Variants of a minibinder against ribosomal protein L25

A tyrosine on one strand of the target is the most distinctive feature of this site: an aromatic ring with lysines and glutamates close by, so a binder meets grease and charge side by side. The target is ribosomal protein L25 (general stress protein Ctc) from Clostridium cadaveris, and the binder is a 92-residue minibinder. Nothing here was measured: the structures are models, and every binding effect is a computational prediction.

Target sequence: MEAKTFKVYQRTKNEKINQLRKNKEIPCVIYGKSLEQSLLIKIDKSELIRMLNSKNVNSLITFRLNRKRLKCLIKEVQKDNNHDILHIDLLCLNKKKVVI
Starting binder sequence: QLKLVLNLKFDKKSNEYVADSKSLDSSDVLGKAKVLKDGTISLFDTKGKLLASDKFEIDDQYAYGSTQMKTANGTYFARPYRDGTVRIFLIE

Co-folded model of the target and the binder:
């Protein structure tokens, strides 16, 4: 069982933030030198809770996007006034260039 | 791995994001950044040369939007924050 791998999905600029919130999805961005450009992704709230409960939030976390694995650090978590998560920034540390 | 290079706060008088003097004075990679409310961004080196330009969505209510810009002197990452700033980082 690989508790550090979390499924994510690519999102488009046309997906409005309020609709993501209604679908219980949290927007994230992945950036890093191994990427040609930053990746707009989303994660289900249940998967996010599983990730945060894993006690590995300060360590390298593997995200699965389609058939690609992205090894990232959580760099920032932005929350609203009720401490609910609004957005997550992820720094990709893959050594080889990743094409999505 | 992210190095903060510029911290820009929205200024109502000029209607644009203005770098605070402390981050601008301490930067050795950027001499200026032009950041407009509509998300237009231009980065300049310390000699005034344009390094990159782009346009990205600035939504500080939901902290939505970002851009990664590869330039001759480094890769930069910019995004809005809920405190009304846009911050520009060098990715190392």
């Amino acid at each position: 069982m690989e508790a550090k791998t979390f499924k994510v999905y690519q999102r488009t600029k046309n997906e409005k933030i309020n609709q993501l919130r209604k679908n219980k999805e949290i927007p994230c961005v992945i950036y890093g030198k191994s990427l040609e450009q930053s990746l707009l992704i989303k994660i289900d709230k249940s998967e996010l809770i599983r990730m945060l409960n894993s006690k590995n939030v300060n360590s390298l976390i593997t995200f699965r996007l389609n058939r690609k694995r992205l090894k990232c650090l959580i760099k920032e978590v932005q929350k609203d006034n009720n401490h609910d998560i609004l957005h997550i920034d992820l720094l990709c540390l893959n050594k080889k260039k990743v094409v999505i | 791995q992210l190095k903060l290079v510029l911290n820009l706060k929205f200024d109502k008088k000029s209607n644009e994001y203005v770098a605070d003097s402390k981050s601008l004075d301490s930067s050795d990679v950027l001499g200026k950044a032009k950041v407009l409310k509509d998300g237009t961004i231009s980065l300049f080196d310390t000699k005034g040369k344009l390094l990159a330009s782009d346009k990205f969505e600035i939504d500080d209510q939901y902290a939505y939007g970002s851009t990664q810009m590869k330039t001759a002197n480094g890769t930069y990452f910019a995004r809005p924050y809920r405190d009304g700033t846009v911050r520009i980082f060098l990715i190392e």

That tyrosine is the target's Y31. In the starting model, binder residues L2 and F77 pack against it, and binder I91 rests on target K33 next door. Binder Q68 and K70 reach the backbone of the target loop from G32 to L35, and K70 also pairs with target E36. Further along, binder R79 forms a salt bridge with target D89, binder Y81 hydrogen-bonds to target E76, and binder loop residues Y62 and Y64 cover target L86 and I17. Each variant below is compared with the best design so far, which at first is this starting design.

Variant 1. Q61->A + Y64->I + Y81->R. Computed against the best design so far; outcome plainly positive for predicted binding. On its strand, Y81 had hydrogen-bonded to target E76; R81 forms a salt bridge with it instead, a natural match of opposite charges. In the loop, I64 still packs on target I17, and its backbone gains a hydrogen bond to target Q78. Position 61 touches nothing before or after. Elsewhere, binder D54 now pairs with target K13. The charge match may contribute, but the three mutations are not separated. All three are carried forward.

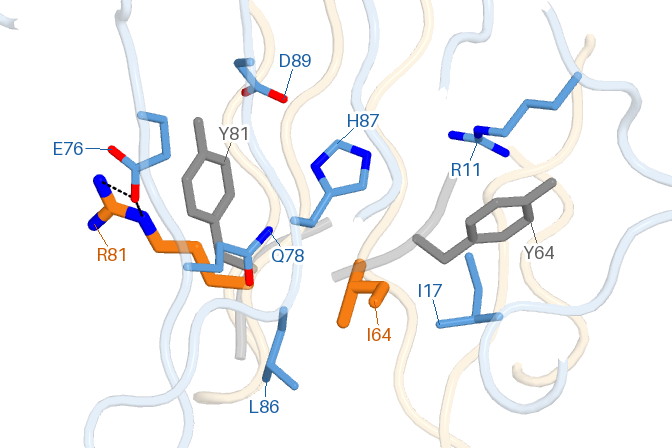
Y64->I and Y81->R beside target I17, E76 and Q78, with the old side chains gray, the new ones orange and the target's residues blue. These views use one predicted model apiece and draw its polar contacts as dashes; the text follows the consensus of the predictions, so the two can differ.

Variant 2. D54->S + E57->G + R82->E + I91->N. Our calculations indicate that this set strongly disfavors complex formation with the target. In the best design so far, D54 pairs with target K13, E57 pairs with target R11 and lies on I17, R82 packs on target L86, and I91 covers target Y31 and K33. The model gives no trustworthy placement for the variant, so its new contacts cannot be read. A likely factor is that serine and glycine cannot replace the two lost negative charges. The best design is unchanged.

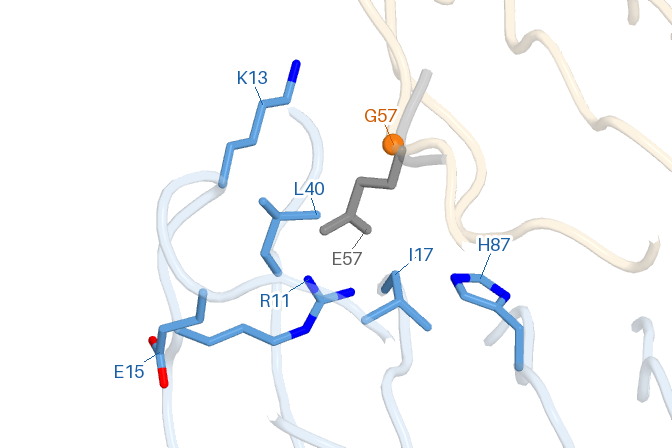
E57->G near target R11, K13 and I17, with the variant laid onto the earlier design's pose.

Variant 3. K70->N + R79->L + R81->Q + I91->E. With these mutations in place, predicted binding falls sharply. Three of the replaced residues are positive and face acids on the target: K70 pairs with E36, R79 with D89 and R81 with E76. I91 supplies greasy contact with target Y31 and K33. No reliable complex emerges from the model. Losing three charge pairs at once plausibly accounts for much of this, though no single mutation can be blamed. The best design stays as it was.

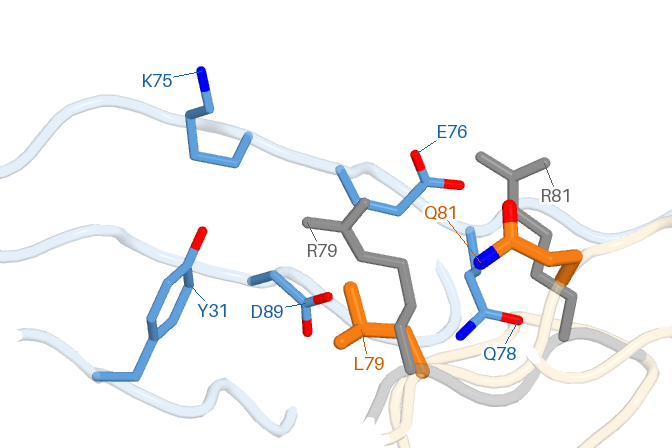
R79->L and R81->Q near target E76, Q78 and D89, with the variant laid onto the earlier design's pose.

Variant 4. D54->L + I64->F + G65->D + R81->I. A quick computational pass on this set seems to show badly hurt binding. Before the change, D54 pairs with target K13, R81 pairs with target E76, I64 packs on target I17, and G65 only grazes target H87. The variant's position on the target is too uncertain to interpret. Leucine and isoleucine carry no charge, so both salt bridges must go, which probably matters; the shares of F64 and D65 stay unknown. None of these mutations is kept.

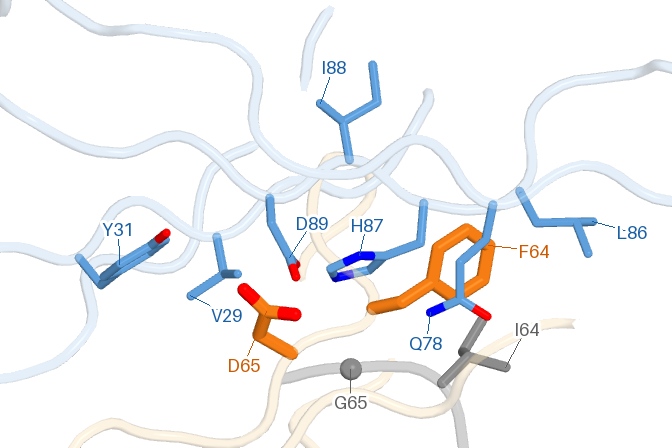
I64->F and G65->D near target Q78, L86 and H87, with the variant laid onto the earlier design's pose.

Variant 5. I58->Y + Q68->L + R79->G. Introduced into the binder, this set gives a predicted affinity that is severely compromised. The Q68 side chain hydrogen-bonds to the backbone of target G32 and L35 and packs on Y31 and S38, while R79 pairs with target D89 and lies along E76. I58 has only light contact with target I17. The modelled complex is again unreliable. Leucine's side chain cannot hydrogen-bond and glycine has none to offer, a reasonable but unseparated explanation. The best design is retained.

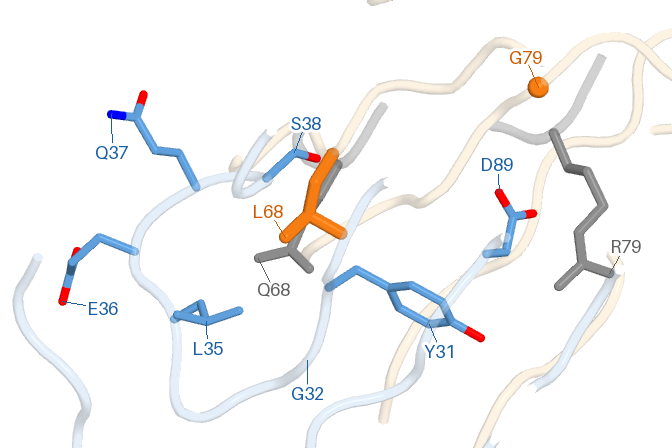
Q68->L and R79->G near target Y31, G32, L35 and D89, with the variant laid onto the earlier design's pose.

Variant 6. E57->Q + R81->Y + E92->Q. When this set is modeled, the complex with the target is predicted to be destabilized, by a plain margin. Here the new contacts can be read. Q57 loses the salt bridge with target R11 and merely grazes K13. Y81 still packs on target E76 but no longer pairs with it. Q92 brushes target K33. Away from the mutations, F77 leaves target D89 and I91 leaves Y31. Two lost charge pairs are a plausible cause. The best design does not change.

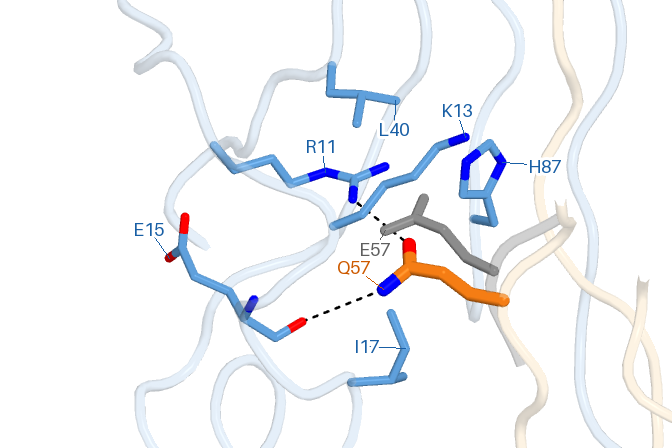
E57->Q near target R11, K13 and I17.

Variant 7. R81->N, alone. Computed against the best design so far; outcome plainly negative for predicted binding. This single mutation isolates position 81. The salt bridge with target E76 disappears, and N81 makes no steady contact with the target. F77 again leaves target D89 and I91 leaves Y31. Asparagine is shorter and uncharged, so it probably cannot replace what arginine does in this pose. R81 stays.

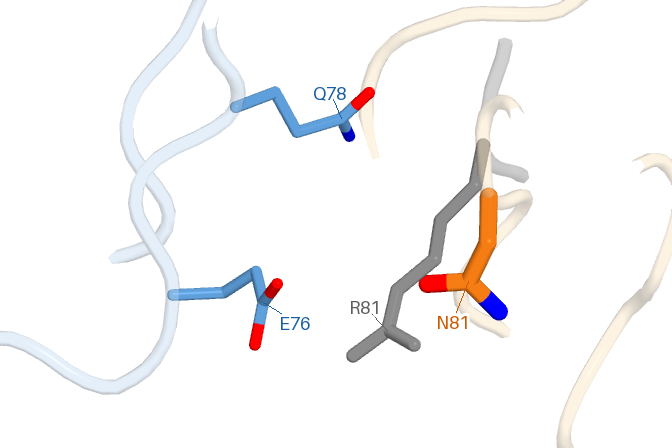
R81->N near target E76 and Q78.

Variant 8. E57->L + D59->A + R79->D. Our calculations indicate that this set strongly disfavors complex formation with the target. E57 pairs with target R11, D59 pairs with target R21 and packs on I17, and R79 pairs with target D89. The model cannot place the variant with confidence. Two acids facing arginines are neutralized, and D79 would set a negative charge near target E76 and D89, where repulsion is likely. The effects remain entangled, and nothing is carried forward.

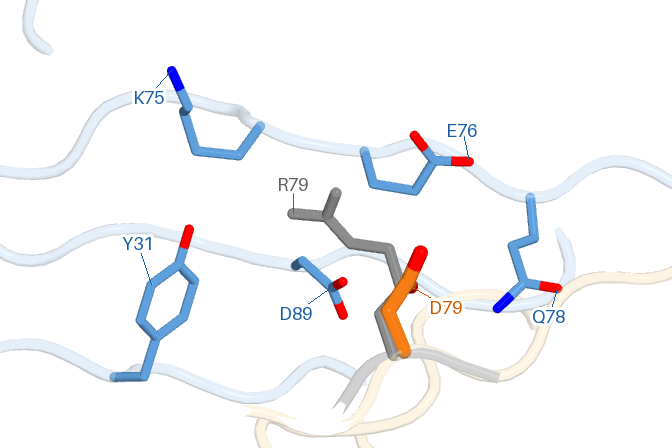
R79->D near target E76, Q78 and D89, with the variant laid onto the earlier design's pose.

Variant 9. T46->S + Y62->D + I64->Y + R81->N. With these mutations in place, predicted binding rises plainly. The binder shifts on the target. D62, previously without steady contact, forms a salt bridge with target R21 and packs on L86; Y64 packs on target I17 and H87. N81 only grazes target E76, and position 46 stays clear of the target. D54 and E57 lose their salt bridges, while K70 gains hydrogen bonds to the backbone of target K33 and L35. The new charge pair at D62 may help offset those losses, but the set is not dissected. All four mutations are carried forward, including the asparagine that scored poorly alone.

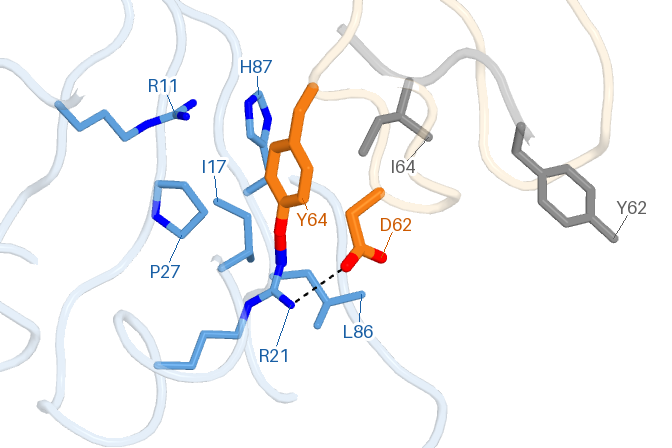
Y62->D and I64->Y near target I17, R21, L86 and H87, with the old binder laid onto the new pose.

Variant 10. S66->T + F77->W + R79->E. A quick computational pass on this set seems to show badly hurt binding. In the best design so far, F77 packs on target V29 and Y31, R79 pairs with target E76 and D89, and S66 lightly touches V29 and S38. No dependable pose is available for the variant. E79 would face two acids with a third, so repulsion is a likely contributor; the larger ring at 77 cannot be judged separately. The best design stands.

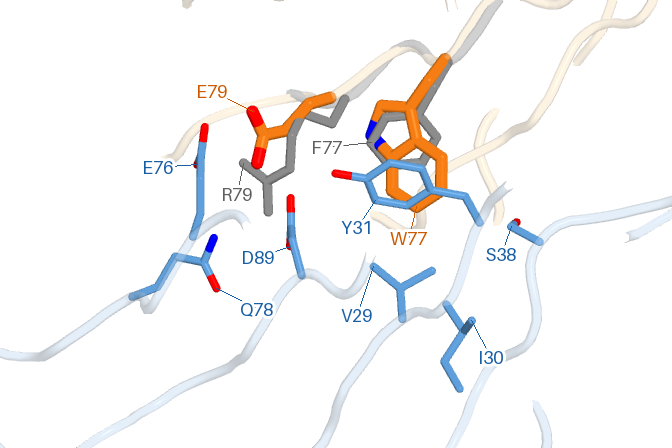
F77->W and R79->E near target V29, Y31, E76 and D89, with the variant laid onto the earlier design's pose.

Variant 11. L2->F + K70->M + N81->Q + R87->M. Introduced into the binder, this set gives a predicted affinity that is severely compromised. K70 pairs with target E36 and hydrogen-bonds to the backbone of K33 and L35; R87 pairs with target E76. L2 packs on target Y31 and K75, and N81 touches E76 only lightly. The variant's contacts cannot be trusted. Methionine is uncharged, so losing both positive charges is a plausible cause, with L2->F unresolved. The best design is kept.

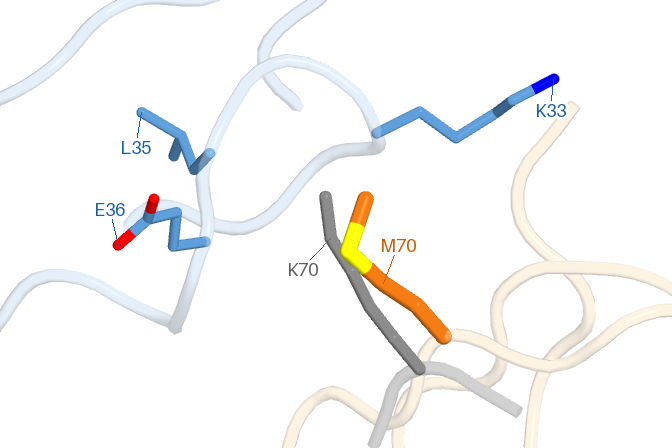
K70->M near target K33, L35 and E36.

Variant 12. E57->N + Y64->N + S66->D. When this set is modeled, the complex with the target is predicted to be strongly destabilized. Y64 carries the main contact of the three, packing on target I17 and H87. E57 now only skims target K13, and S66 skims V29 and S38. The model does not settle on a credible complex. Asparagine is smaller than tyrosine and lacks its ring, which probably costs packing, though D66 could also matter. These mutations are dropped.

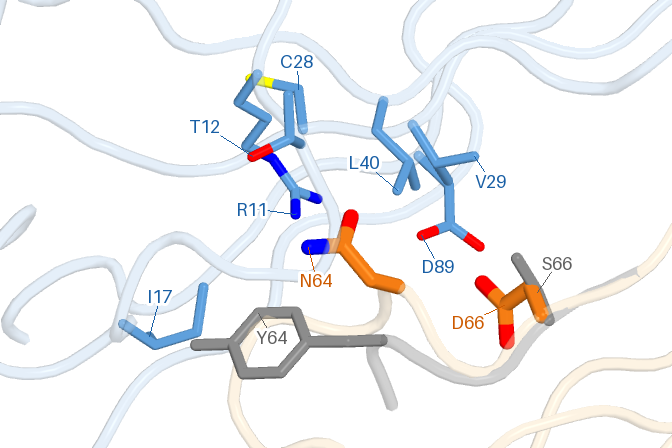
Y64->N and S66->D near target I17, V29 and L40, with the variant laid onto the earlier design's pose.

Variant 13. A63->E + Q68->L + R87->W + E92->R. Computed against the best design so far; outcome strongly negative for predicted binding. Q68 hydrogen-bonds to the backbone of target G32 and L35, and R87 pairs with target E76. A63 and E92 have only light contact, with target H87 and K33. The resulting pose is too doubtful to read. As in variant 5, leucine cannot make the glutamine's hydrogen bonds, a likely but unisolated loss. The best design remains.

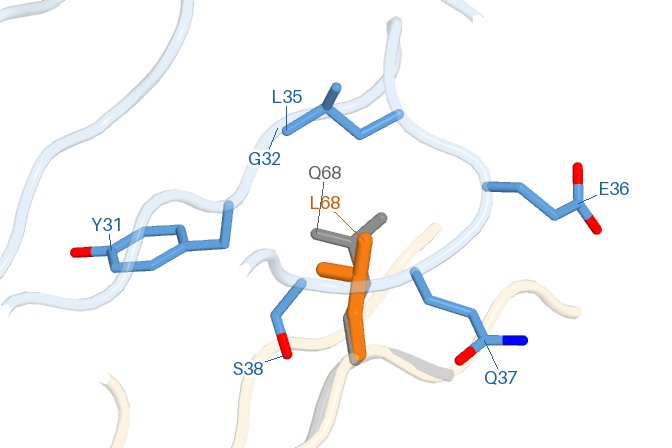
Q68->L near target Y31, G32 and L35, with the variant laid onto the earlier design's pose.

Variant 14. F56->I, alone. Our calculations indicate that it plainly favors complex formation with the target. Neither F56 nor I56 has steady contact with the target, so any benefit must be indirect. In the new model, D62 packs on target Q78 and H87, and R79 hydrogen-bonds to Q78. The smaller side chain may let the loop settle differently, but the contacts do not show how. I56 is carried forward.

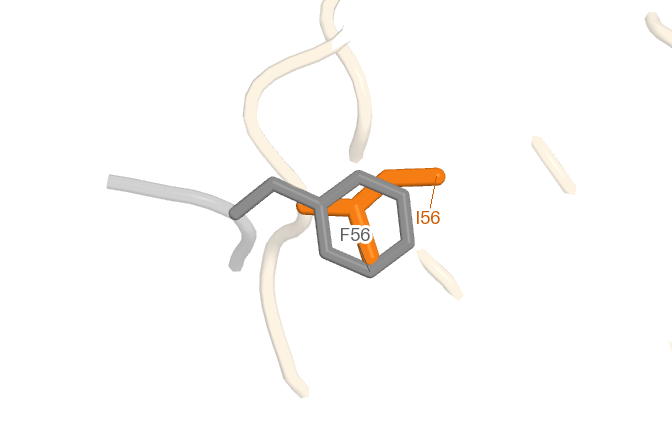
F56->I, with no target residue close enough to be drawn.

Variant 15. G74->N, alone. With this mutation in place, predicted binding stays level. Position 74 is on a strand but has no steady target contact, with either residue. The one change noted is that R79 no longer packs on target Q78. A small polar side chain away from the interface would be expected to matter little. G74 is retained.

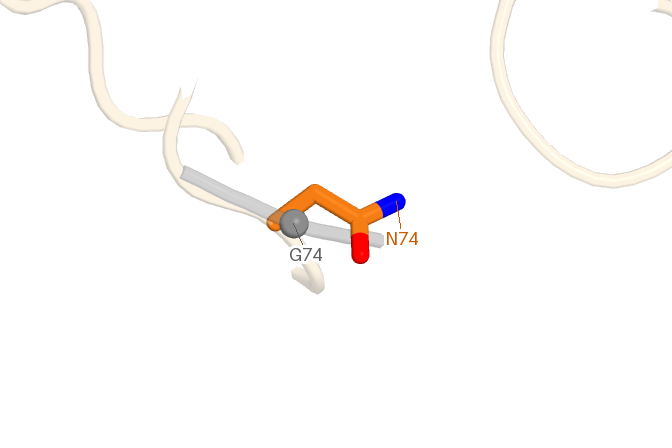
G74->N, with no target residue close enough to be drawn.

Variant 16. Y64->F + K70->F + I91->L. A quick computational pass on this set seems to show badly hurt binding. Y64 packs on target K13, I17 and L40, and its side chain hydrogen-bonds to the backbone of E15. K70 reaches the backbone of target K33 and L35, and I91 packs on Y31, G32 and K33. The variant yields no pose worth interpreting. Phenylalanine cannot make the hydrogen bonds of either tyrosine or lysine, a likely factor; I91->L is unresolved. The best design is unchanged.

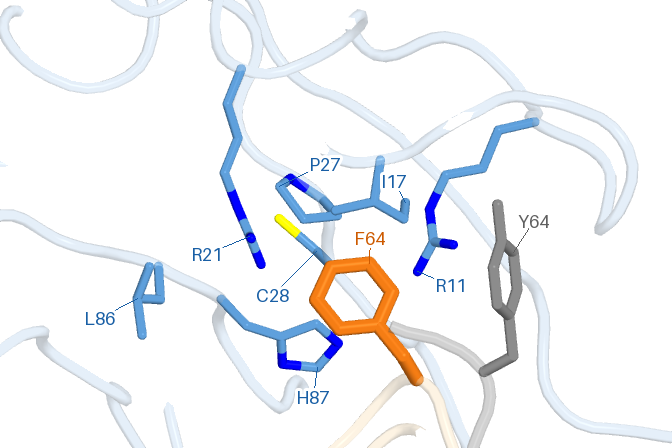
Y64->F near target I17, R21, L86 and H87, with the variant laid onto the earlier design's pose.

Variant 17. L90->K, alone. Introduced into the binder, it gives a predicted affinity that is plainly compromised. Position 90 has no steady target contact before or after, yet D62 loses its backbone hydrogen bond to target R21 and its packing on Q78 and H87. Swapping a greasy residue for a charged one may disturb the binder itself, though the contacts do not prove it. L90 stays.

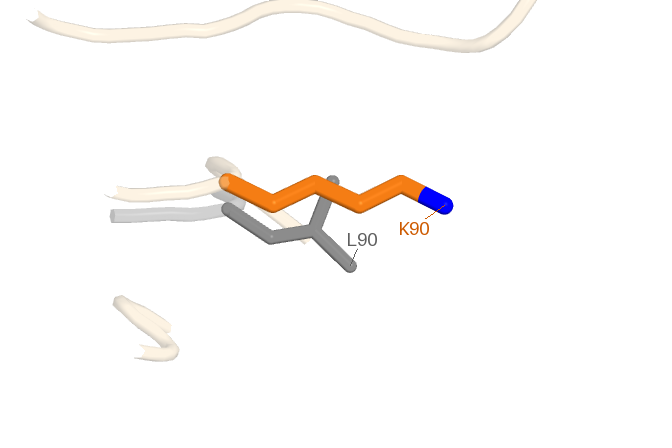
L90->K, with no target residue close enough to be drawn.

Variant 18. P80->K, alone. When it is modeled, the complex with the target is predicted to be essentially unaffected. Position 80 makes no steady contact either way. Nearby loop contacts trade places: Y64 gains packing on target Q78, L86 and H87, while D62 leaves Q78 and H87, and A63 loses a backbone hydrogen bond to R11. These gains and losses may roughly cancel. P80 is retained.

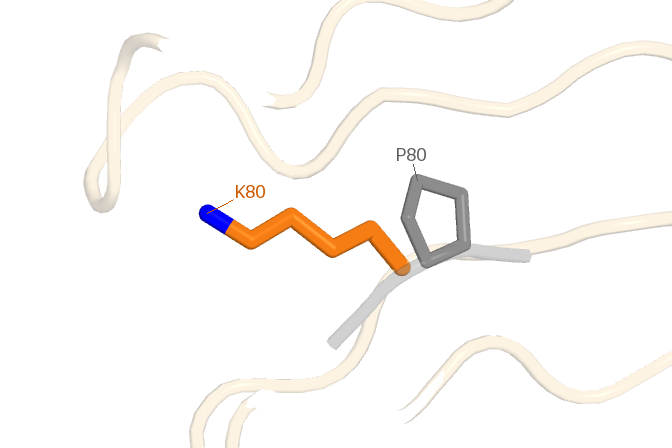
P80->K, with no target residue close enough to be drawn.

The overall best is variant 14, predicted to be far better than the starting design. It differs from the start by T46->S, F56->I, Q61->A, Y62->D and Y81->N; position 64 is back to its original tyrosine.

Final binder sequence: QLKLVLNLKFDKKSNEYVADSKSLDSSDVLGKAKVLKDGTISLFDSKGKLLASDKIEIDDADAYGSTQMKTANGTYFARPNRDGTVRIFLIE

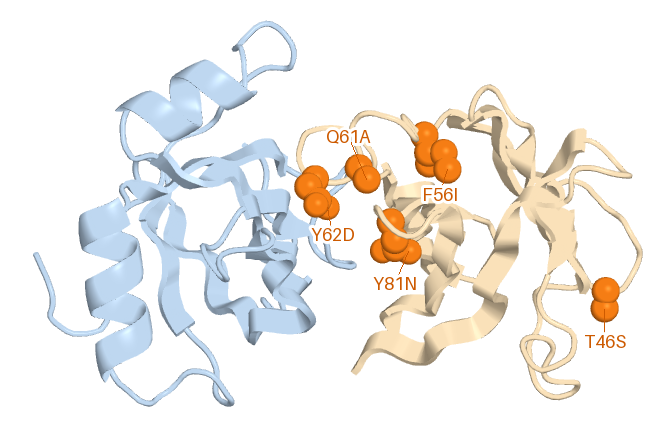
The whole final complex, with the target pale blue, the binder pale orange and the side chains that differ from the start as orange spheres.

What this target wants from a binder, as far as the predictions favor anything, is a greasy patch framed by matched polar and charged contacts. Around target Y31, the final model uses L2, F77 and I91. Every set that altered one of them fared far worse, but always with other mutations, so keeping these residues is a cautious choice.

Beside that patch, the predictions favor a side chain at 68 that can hydrogen-bond to the target backbone at G32 and L35, and a lysine at 70 that reaches K33 and L35 close to the acid E36. Leucine at 68 and asparagine, methionine or phenylalanine at 70 appeared only in sets that failed badly. Positive charge also suits 79, facing target D89, and 87, facing E76; uncharged or acidic replacements at 79 did poorly in every set.

In the loop, an acid at 62 sits well near target R21, and tyrosine at 64 offers both a ring for I17 and a hydrogen bond to the backbone of E15. Isoleucine at 64 was workable in an earlier pose, so tyrosine is a preference rather than a rule. Position 81 depends on its surroundings: asparagine in place of arginine hurt alone, yet belonged to a better set once the pose shifted.

Finally, avoid judging a position only by whether it touches the target. F56->I helped and L90->K hurt without direct contact, while G74->N and P80->K made little difference.